# Antibody variants against a folate pathway kinase

The target was 2-amino-4-hydroxy-6-hydroxymethyldihydropteridine diphosphokinase from a Poribacteria bacterium.

Target sequence: MVRPNQEPVYIGLGSNVGDRQLHIDHALDLLAEIVTIRMISSIYETDPVGYKMQAPFLNGVVEIRTMISPHDLFRKLQEIEIEVGRQPRFRWGPREIDLDILIYGDRIIDTPNLTIPHPEIHQRGFVLIPLCEIAANIIHPVLQKEIQYFRCSEPMQIKRVG

Starting antibody Fv, with VH and VL each numbered sequentially: VH: QVQLVQSGAEVKKPGSSVKVSCKASGYDFLLSYMHWVRQAPGQGLEWMGEIDPLDGGTDYNQRFKGRVTITADESTSTAYMELSSLRSEDTAVYYCARTPTQHRNVIDIWGQGTLVTVSS VL: DIVMTQTPLSLSVTPGQPASISCRSSQSLLNVRGRNLLHWYLQKPGQSPQLLIYEASNRASGVPDRFSGSGSGTDFTLKISRVEAEDVGVYYCMQDLSPPATFGQGTKLEIK

Backbone model:
């Protein structure tokens, strides 16, 4: 037995520009054309930091199955981001959609373009909470503990909306 | 082993154009933004613009008012910056620099710089 | 354009002593996810700039721990706890929250 099975892969989804839910739905439709979607978390709204009015984020996590390599998957996610956010924008501000590979099975990858597992999973409530919802028993490959033992609840700033 | 290697120094006359190249290696060219930044002698750093090689999208500093054109060639992993209607105040070292598109979206690698001298 | 103002513009330091450089922006550099898009670069004599600190306080790979960054919003500080001869050069803060990206004027650090 030397061929890999299809491993669970977790993709982070975020949007804070325009019709945020429409952007997430569009990204999921495009993703479904190239991978098998297994589970989608609830969608959470995160208040923006600071005093000034800014658009809140919508965030979620999706579990997929794929034979696409981590590097090729990351490239396809970038292409989906462009398709969803077709209008010219500078790269520096919020985007119509952000897609991140959070976990790709047990793999640990550190290349000039790609770090897996995502290095800030355990520091970001807008990632952890939806990830805990659908992947509580998955072991973080680097930190070697189950997702459920990270801080999976956040005070006040993150609310389920869908 | 991530490297950005730029073309050599140039001497140009006012009113002409210069095109500086920046060849990338050691990473996926399409999964990083490429920037151009210049530095006049004895002066600070001035951002000129950027390109996303994946879709060719560009963003320019309005100070250059359409004199700057940034392009990318995927097949050679090379970015180019062309500055037209050169003036003596365009004498500077021109740097390319990259920003990876995954986490840590910051200019992290710079080319060696290309001196462009504009004189009559 | 976001204006970045560094102070001092020049610093002469006895080896082993601390140094501190201030950077102030004309508007908040806090993005909507709570990250401060303020970065510090060192340009050693005759070299290209190199990244020291990203997002206000994170050291880039290979940067000694005597370098630290702090601050939020509009006021940021780079500190060198014990200056060494190899720290000579010009230090720049830079913002990439909003185009065009802009740099501070630079702070030249020399050994006294």
């Amino acid at each position: 037995m030397v061929r890999p099975n299809q491993e669970p892969v977790y993709i982070g989804l975020g949007s804070n520009v325009g019709d945020r839910q429409l952007h997430i739905d569009h990204a999921l439709d495009l993703l479904a054309e190239i991978v098998t979607i297994r589970m989608i978390s609830s969608i959470y709204e995160t208040d923006p930091v600071g005093y000034k009015m800014q658009a809140p984020f919508l965030n979620g996590v999706v579990e997929i199955r794929t034979m696409i390599s981590p590097h090729d998957l990351f490239r396809k996610l970038q292409e989906i981001e462009i398709e969803v956010g077709r209008q010219p924008r500078f790269r520096w501000g919020p985007r119509e959609i952000d897609l991140d590979i959070l976990i790709y099975g047990d793999r640990i990858i550190d290349t000039p373009n790609l770090t897996i597992p995502h290095p800030e999973i355990h520091q970001r409530g807008f990632v952890l909470i939806p990830l805990c919802e659908i992947a509580a028993n998955i072991i973080h490959p680097v930190l070697q503990k189950e997702i459920q033992y990270f801080r999976c609840s956040e005070p006040m700033q993150i609310k389920r909306v869908g | 082993q991530v490297q950005l290697v730029q073309s050599g120094a140039e001497v140009k006359k006012p009113g002409s154009s210069v095109k500086v190249s920046c060849k990338a290696s050691g990473y996926d060219f399409l999964l990083s933004y490429m920037h151009w930044v210049r530095q006049a002698p004895g002066q600070g750093l001035e951002w000129m613009g950027e390109i996303d090689p994946l879709d060719g999208g560009t963003d320019y500093n309005q100070r250059f008012k359409g004199r700057v054109t940034i392009t990318a060639d995927e097949s050679t992993s090379t970015a180019y910056m062309e500055l037209s209607s050169l003036r003596s105040e365009d004498t500077a070292v021109y740097y390319c620099a990259r920003t990876p598109t995954q986490h840590r979206n910051v200019i992290d690698i710079w080319g060696q710089g290309t001196l462009v001298t504009v004189s009559s | 354009d976001i204006v970045m103002t560094q102070t001092p513009l020049s610093l002469s330091v006895t080896p082993g002593q601390p140094a501190s450089i201030s950077c102030r922006s004309s508007q908040s550099l806090l993005n909507v996810r709570g990250r401060n898009l303020l970065h510090w670069y060192l340009q050693k004599p005759g070299q290209s700039p190199q990244l020291l600190i990203y997002e206000a306080s994170n050291r880039a790979s290979g940067v000694p721990d005597r370098f630290s960054g702090s601050g939020s919003g509009t006021d940021f500080t780079l500190k060198i706890s014990r200056v060494e001869a190899e720290d000579v050069g010009v230090y720049y803060c830079m913002q990439d929250l909003s185009p065009p990206a802009t740099f501070g004027q630079g702070t030249k650090l020399e050994i006294k």

Every structure and every effect on binding described here was predicted by computation, and none was measured.

## The base of CDR-H3

The first design carried VH R98K, and its predicted affinity declined from that of the reference (the best design so far, here the starting antibody). VH Arg98 had only grazed target Pro112 and Asn113, yet with lysine no reliable binding pose emerged. Since the charge was kept, arginine's reach or hydrogen bonding may have mattered.

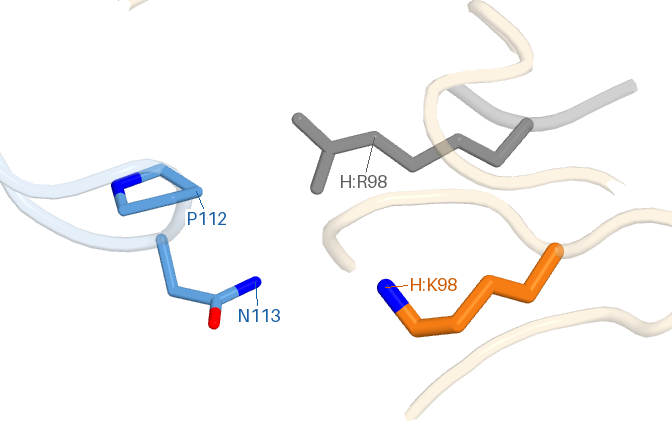
VH R98K near target Pro112 and Asn113, with the old side chain gray, the new one orange and target residues blue. In every panel, a dashed line is a polar contact in that particular model; the discussion ignores those that don't recur across predictions.

Next door, VH T99E gave lower modelled affinity than the reference. VH Thr99 had rested against target Arg91, whereas the glutamate variant could not be placed with confidence. An acid beside an arginine looks attractive, but Arg91 already had a salt bridge to VH Glu50, and a second carboxylate may have crowded the site.

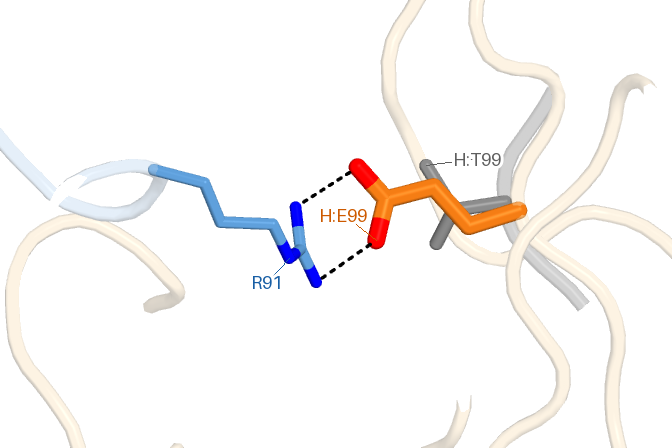
VH T99E beside target Arg91.

## CDR-L1 and CDR-H2

For VL R33K, binding was expected to be weaker than the reference's. In CDR-L1, VL Arg33 had lain against target Phe57 and Phe126, and lysine left the pose uncertain. Arginine's flat guanidinium group probably suited these aromatic rings better than lysine's compact amine.

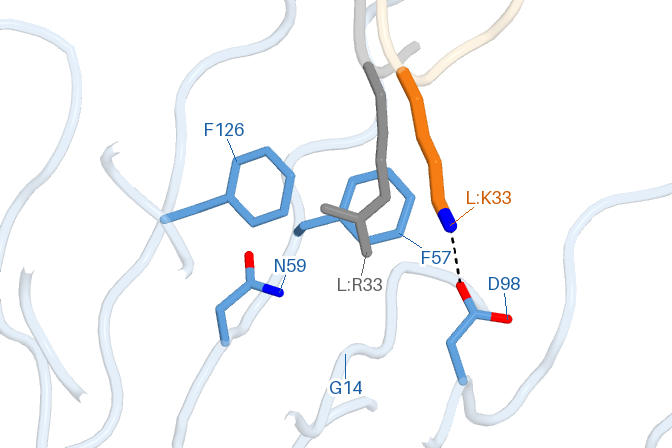
VL R33K with target Phe57, Asn59, Asp98 and Phe126.

Once VH D59N was made, the antibody was predicted to grip more loosely than the reference. VH Asp59, in CDR-H2, had made only slight contact with target Phe90, and its neutral counterpart yielded no dependable pose. So faint a contact did not explain the loss.

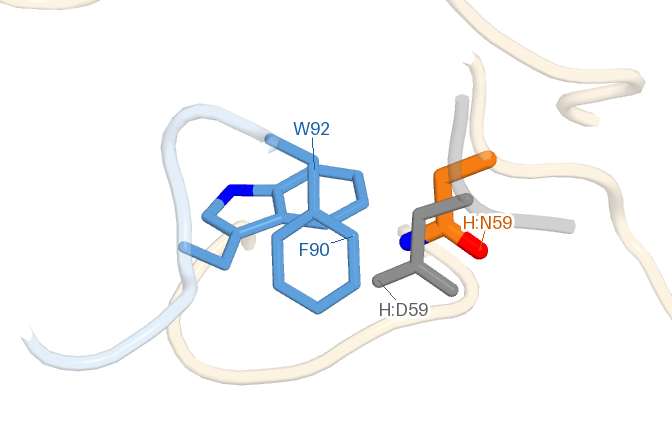
VH D59N near target Phe90 and Trp92.

With VL V32I, modelled binding was impaired. VL Val32 had nestled against target Gln54 and Phe57, but the isoleucine variant had no convincing fit. One extra methylene may have been more than this spot could hold, and the starting antibody remained the reference.

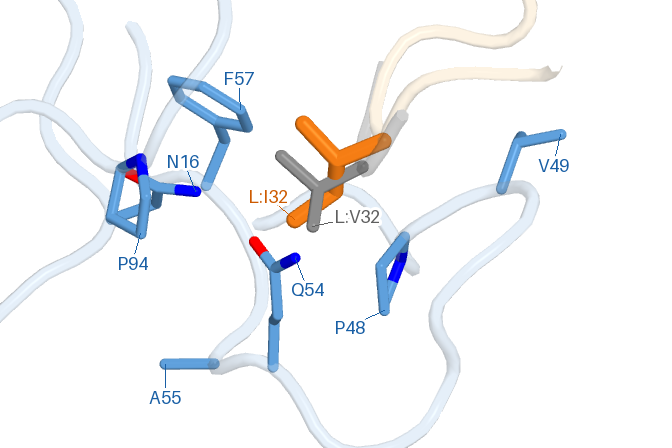
VL V32I among target Val49, Gln54 and Phe57.

Where VH D55S was made, predicted affinity climbed, and this design became the reference. Both aspartate and serine at this CDR-H2 position leaned on Ile82 in a target helix. With the contact unchanged, a plausible reason is that a small neutral group cost less than a charge to shield from water beside a hydrophobic side chain.

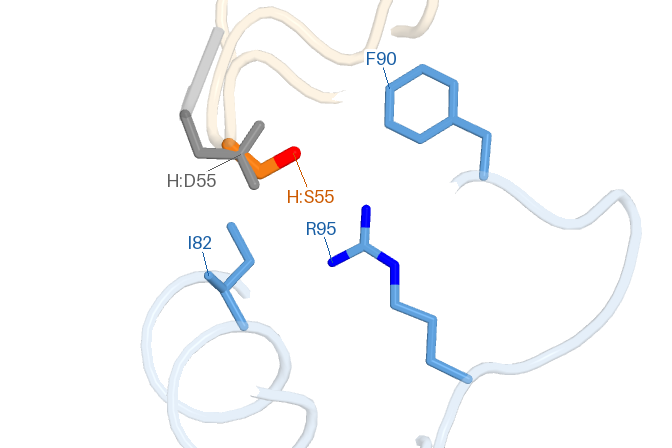
VH D55S with target Ile82, Phe90 and Arg95.

## CDR-L3 and the target loop around Trp92

VL S98G brought no real departure from the reference in computed affinity. Serine and glycine both merely brushed target Trp92, suggesting that the hydroxyl contributed little. A contact appeared between VH Asn105 and target Arg91 without evident benefit, and the mutation was not kept.

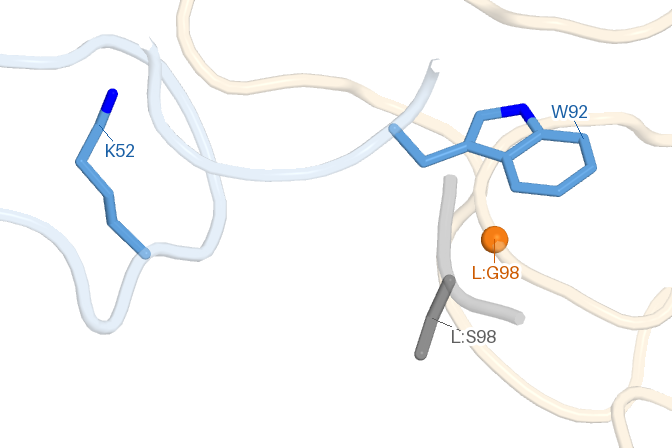
VL S98G with target Lys52 and Trp92.

The VL D96F design had higher predicted affinity than the reference and replaced it. VL Asp96 had hardly reached target Trp92, while phenylalanine pressed against both Arg91 and Trp92. Hydrogen bonds also formed from VH Glu50 and VH Asp59 to target Trp92, along with a backbone hydrogen bond between VH Arg104 and target Arg91. The ring offered a broad face to two large side chains and may have settled their loop against both antibody chains.

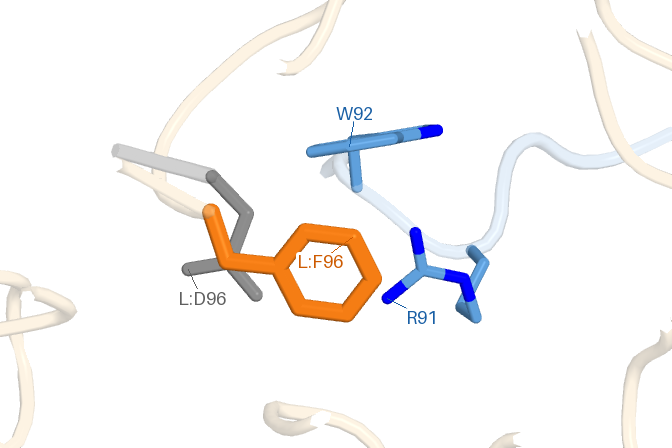
VL D96F beside target Arg91 and Trp92.

## CDR-L1 and the target loop around Val49

For VL N31D, binding was expected to be on par with the reference's. Amide and acid alike only skimmed target Val49, so the added charge apparently found no useful partner. Elsewhere VH Leu54 picked up a contact with target Glu79, but the reference stood.

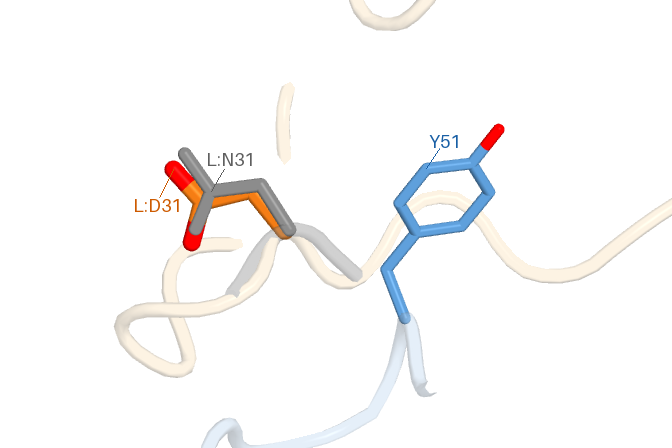
VL N31D near target Tyr51.

Once VL V32S was made, the modelled grip was about as tight as the reference's. Serine kept valine's contact with target Phe57, hydrogen bonded to Gln54 and formed a backbone-to-backbone hydrogen bond with Val49. VH Leu54 again reached target Glu79. However, the bond from VH Asp59 to target Trp92 and the contact of VL Phe96 with target Arg91 disappeared, perhaps offsetting the gains. Valine stayed.

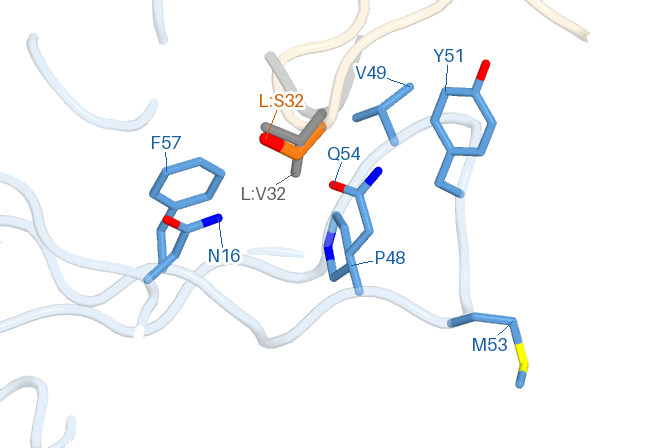
VL V32S among target Val49, Gln54 and Phe57.

## The target helix around Gln78, and CDR-L3

With VH T101K, predicted binding improved, giving a new reference. VH Thr101 in CDR-H3 had scarcely met target Phe74 and Gln78, whereas lysine lay against both, probably because its long hydrocarbon stem could span the gap. VH Leu54 gained target Glu79 as a partner. The design advanced even though VH Tyr27 lost its contacts with target Pro112 and Asn113, and VH Leu31 its contact with Gln78.

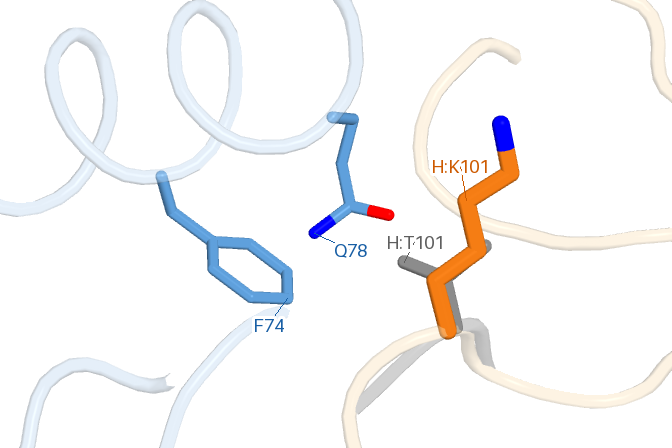
VH T101K with target Phe74 and Gln78.

Where VL S98Q was made, computed affinity was preserved, and the reference was retained. Glutamine remained as peripheral to target Trp92 as serine had been. Together with the glycine result, this suggested a CDR-L3 position fairly indifferent to side-chain length.

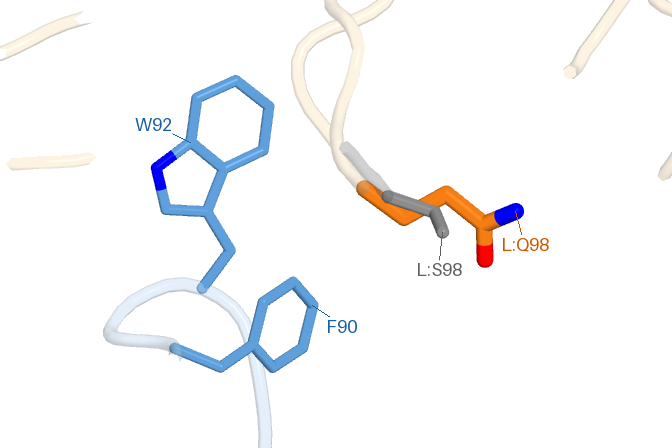
VL S98Q near target Phe90 and Trp92.

VH L54W brought a predicted decline from the reference. VH Leu54 in CDR-H2 had covered target Gln78, Glu79 and Ile82, and tryptophan kept only the latter two. VH Leu30 also parted from target Arg75, and VH Ser55 from Ile82. The bulky indole may have propped neighboring residues away from the helix.

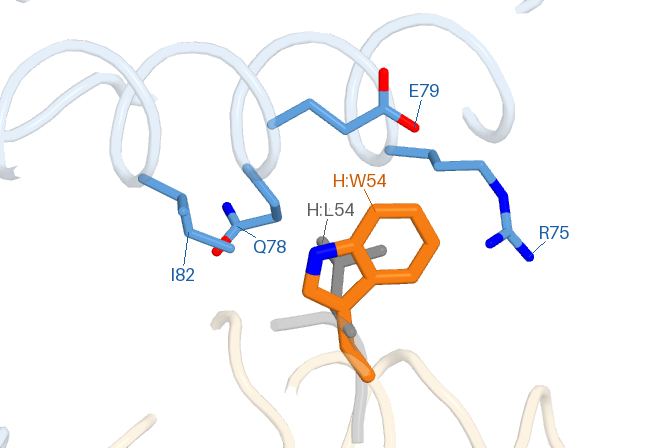
VH L54W with target Arg75, Gln78, Glu79 and Ile82.

## CDR-L1 along target Val49 and Phe57

The VL L30V design was similar to the reference in modelled affinity and was not adopted. VL Leu30 had no consistent target contact, and valine only grazed target Val49 and Gly50. Neither that nor a new contact between VH Gln102 and target His118 made an evident difference.

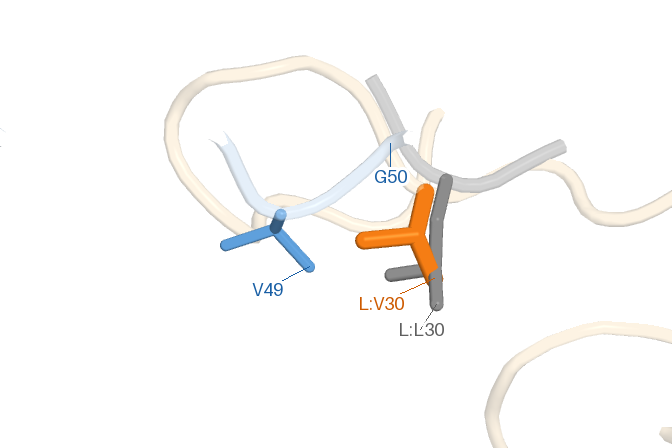
VL L30V near target Val49 and Gly50.

For VL R33Y, binding was expected to match the reference's, and arginine stayed. Tyrosine still lay against target Phe57 and Phe126, though it lacked the hydrogen bond that VL Arg33 now made to target Asn59. Set beside the poorer lysine variant, tried on an earlier reference, this implied that a flat group mattered more here than a positive charge.

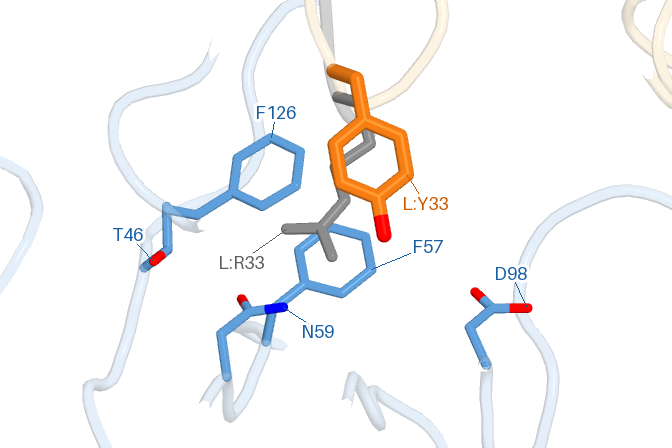
VL R33Y with target Phe57, Asn59 and Phe126.

Once VL N31D and VL V32A were made together, the antibody was predicted to grip more tightly, and both mutations entered the reference. VL Ala32 kept valine's contacts with target Gln54 and Phe57 and added a backbone-to-backbone hydrogen bond with Val49. VL Asp31 lightly touched target Val49, Gly50 and Tyr51, where asparagine had lacked a steady partner. VL Leu30 settled against target Gly50, while VL Arg35 lost its salt bridge to target Glu120.

The smaller alanine may have let the loops approach, but serine had made the same backbone bond without a net gain. VL N31D alone had been neutral on an earlier reference, and VL V32A was never tried alone, so the credit belonged to the pair.

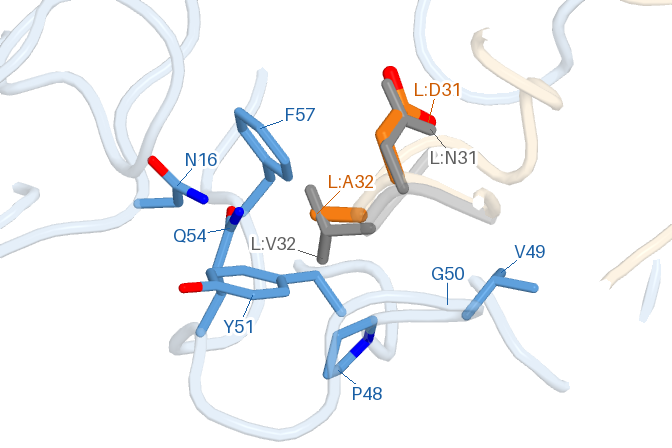
VL N31D and VL V32A with target Val49, Gly50, Tyr51, Gln54 and Phe57.

## CDR-H3 beside target Phe74

With VH K101Y, computed binding was impaired relative to the reference, so lysine stayed. Tyrosine met the same target residues, Phe74 and Gln78. VH Tyr27 regained target Pro112 and Asn113, and VH Leu31 made a backbone hydrogen bond to Asn113, but VH Ser55 lost target Ile82. These contacts did not clearly explain the decline, although a rigid ring may have followed the helix surface less well than flexible lysine.

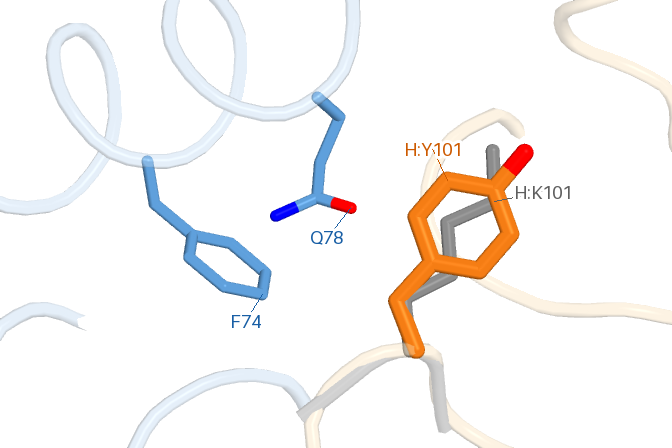
VH K101Y with target Phe74 and Gln78.

## The whole interface

The best design combined VH D55S and T101K with VL N31D, V32A and D96F. It was predicted to bind far better than the starting antibody, and its interface was modelled with confidence.

Its sequence was: VH: QVQLVQSGAEVKKPGSSVKVSCKASGYDFLLSYMHWVRQAPGQGLEWMGEIDPLSGGTDYNQRFKGRVTITADESTSTAYMELSSLRSEDTAVYYCARTPKQHRNVIDIWGQGTLVTVSS VL: DIVMTQTPLSLSVTPGQPASISCRSSQSLLDARGRNLLHWYLQKPGQSPQLLIYEASNRASGVPDRFSGSGSGTDFTLKISRVEAEDVGVYYCMQFLSPPATFGQGTKLEIK

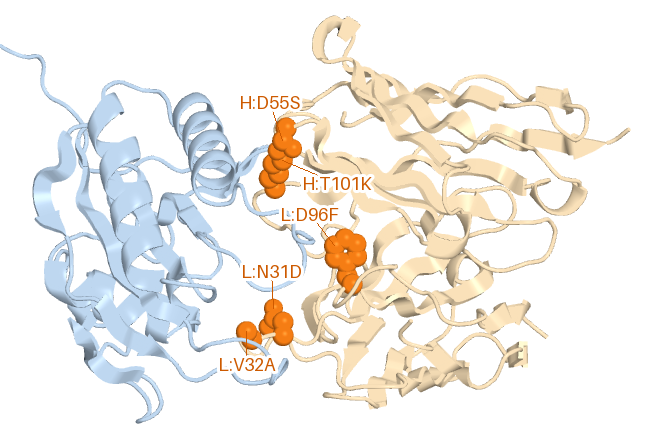
The whole final complex, with the target pale blue, the antibody pale orange and side chains that differ from the start as orange spheres.

At the target loop of Phe90, Arg91 and Trp92, the predictions favored an aromatic ring at VL position 96. In the best design it surrounded Trp92 together with VH Trp47, VL Pro99 and VL Ala101, while VH Glu50 supplied the salt bridge to Arg91.

Along the target helix from Phe74 to Ile82, they favored leucine at VH 54, a small neutral residue at VH 55 and a long, flexible side chain at VH 101. Near target Val49, they favored alanine at VL 32 paired with aspartate at VL 31. Against target Phe57 and Phe126, either arginine or tyrosine provided a suitable flat group at VL 33.

The predictions argued against tryptophan at VH 54, tyrosine at VH 101 and isoleucine at VL 32, all of which added bulk. They also disfavored adding an acid at VH 99, neutralizing the one at VH 59, and treating lysine as a substitute for arginine at VH 98 or VL 33.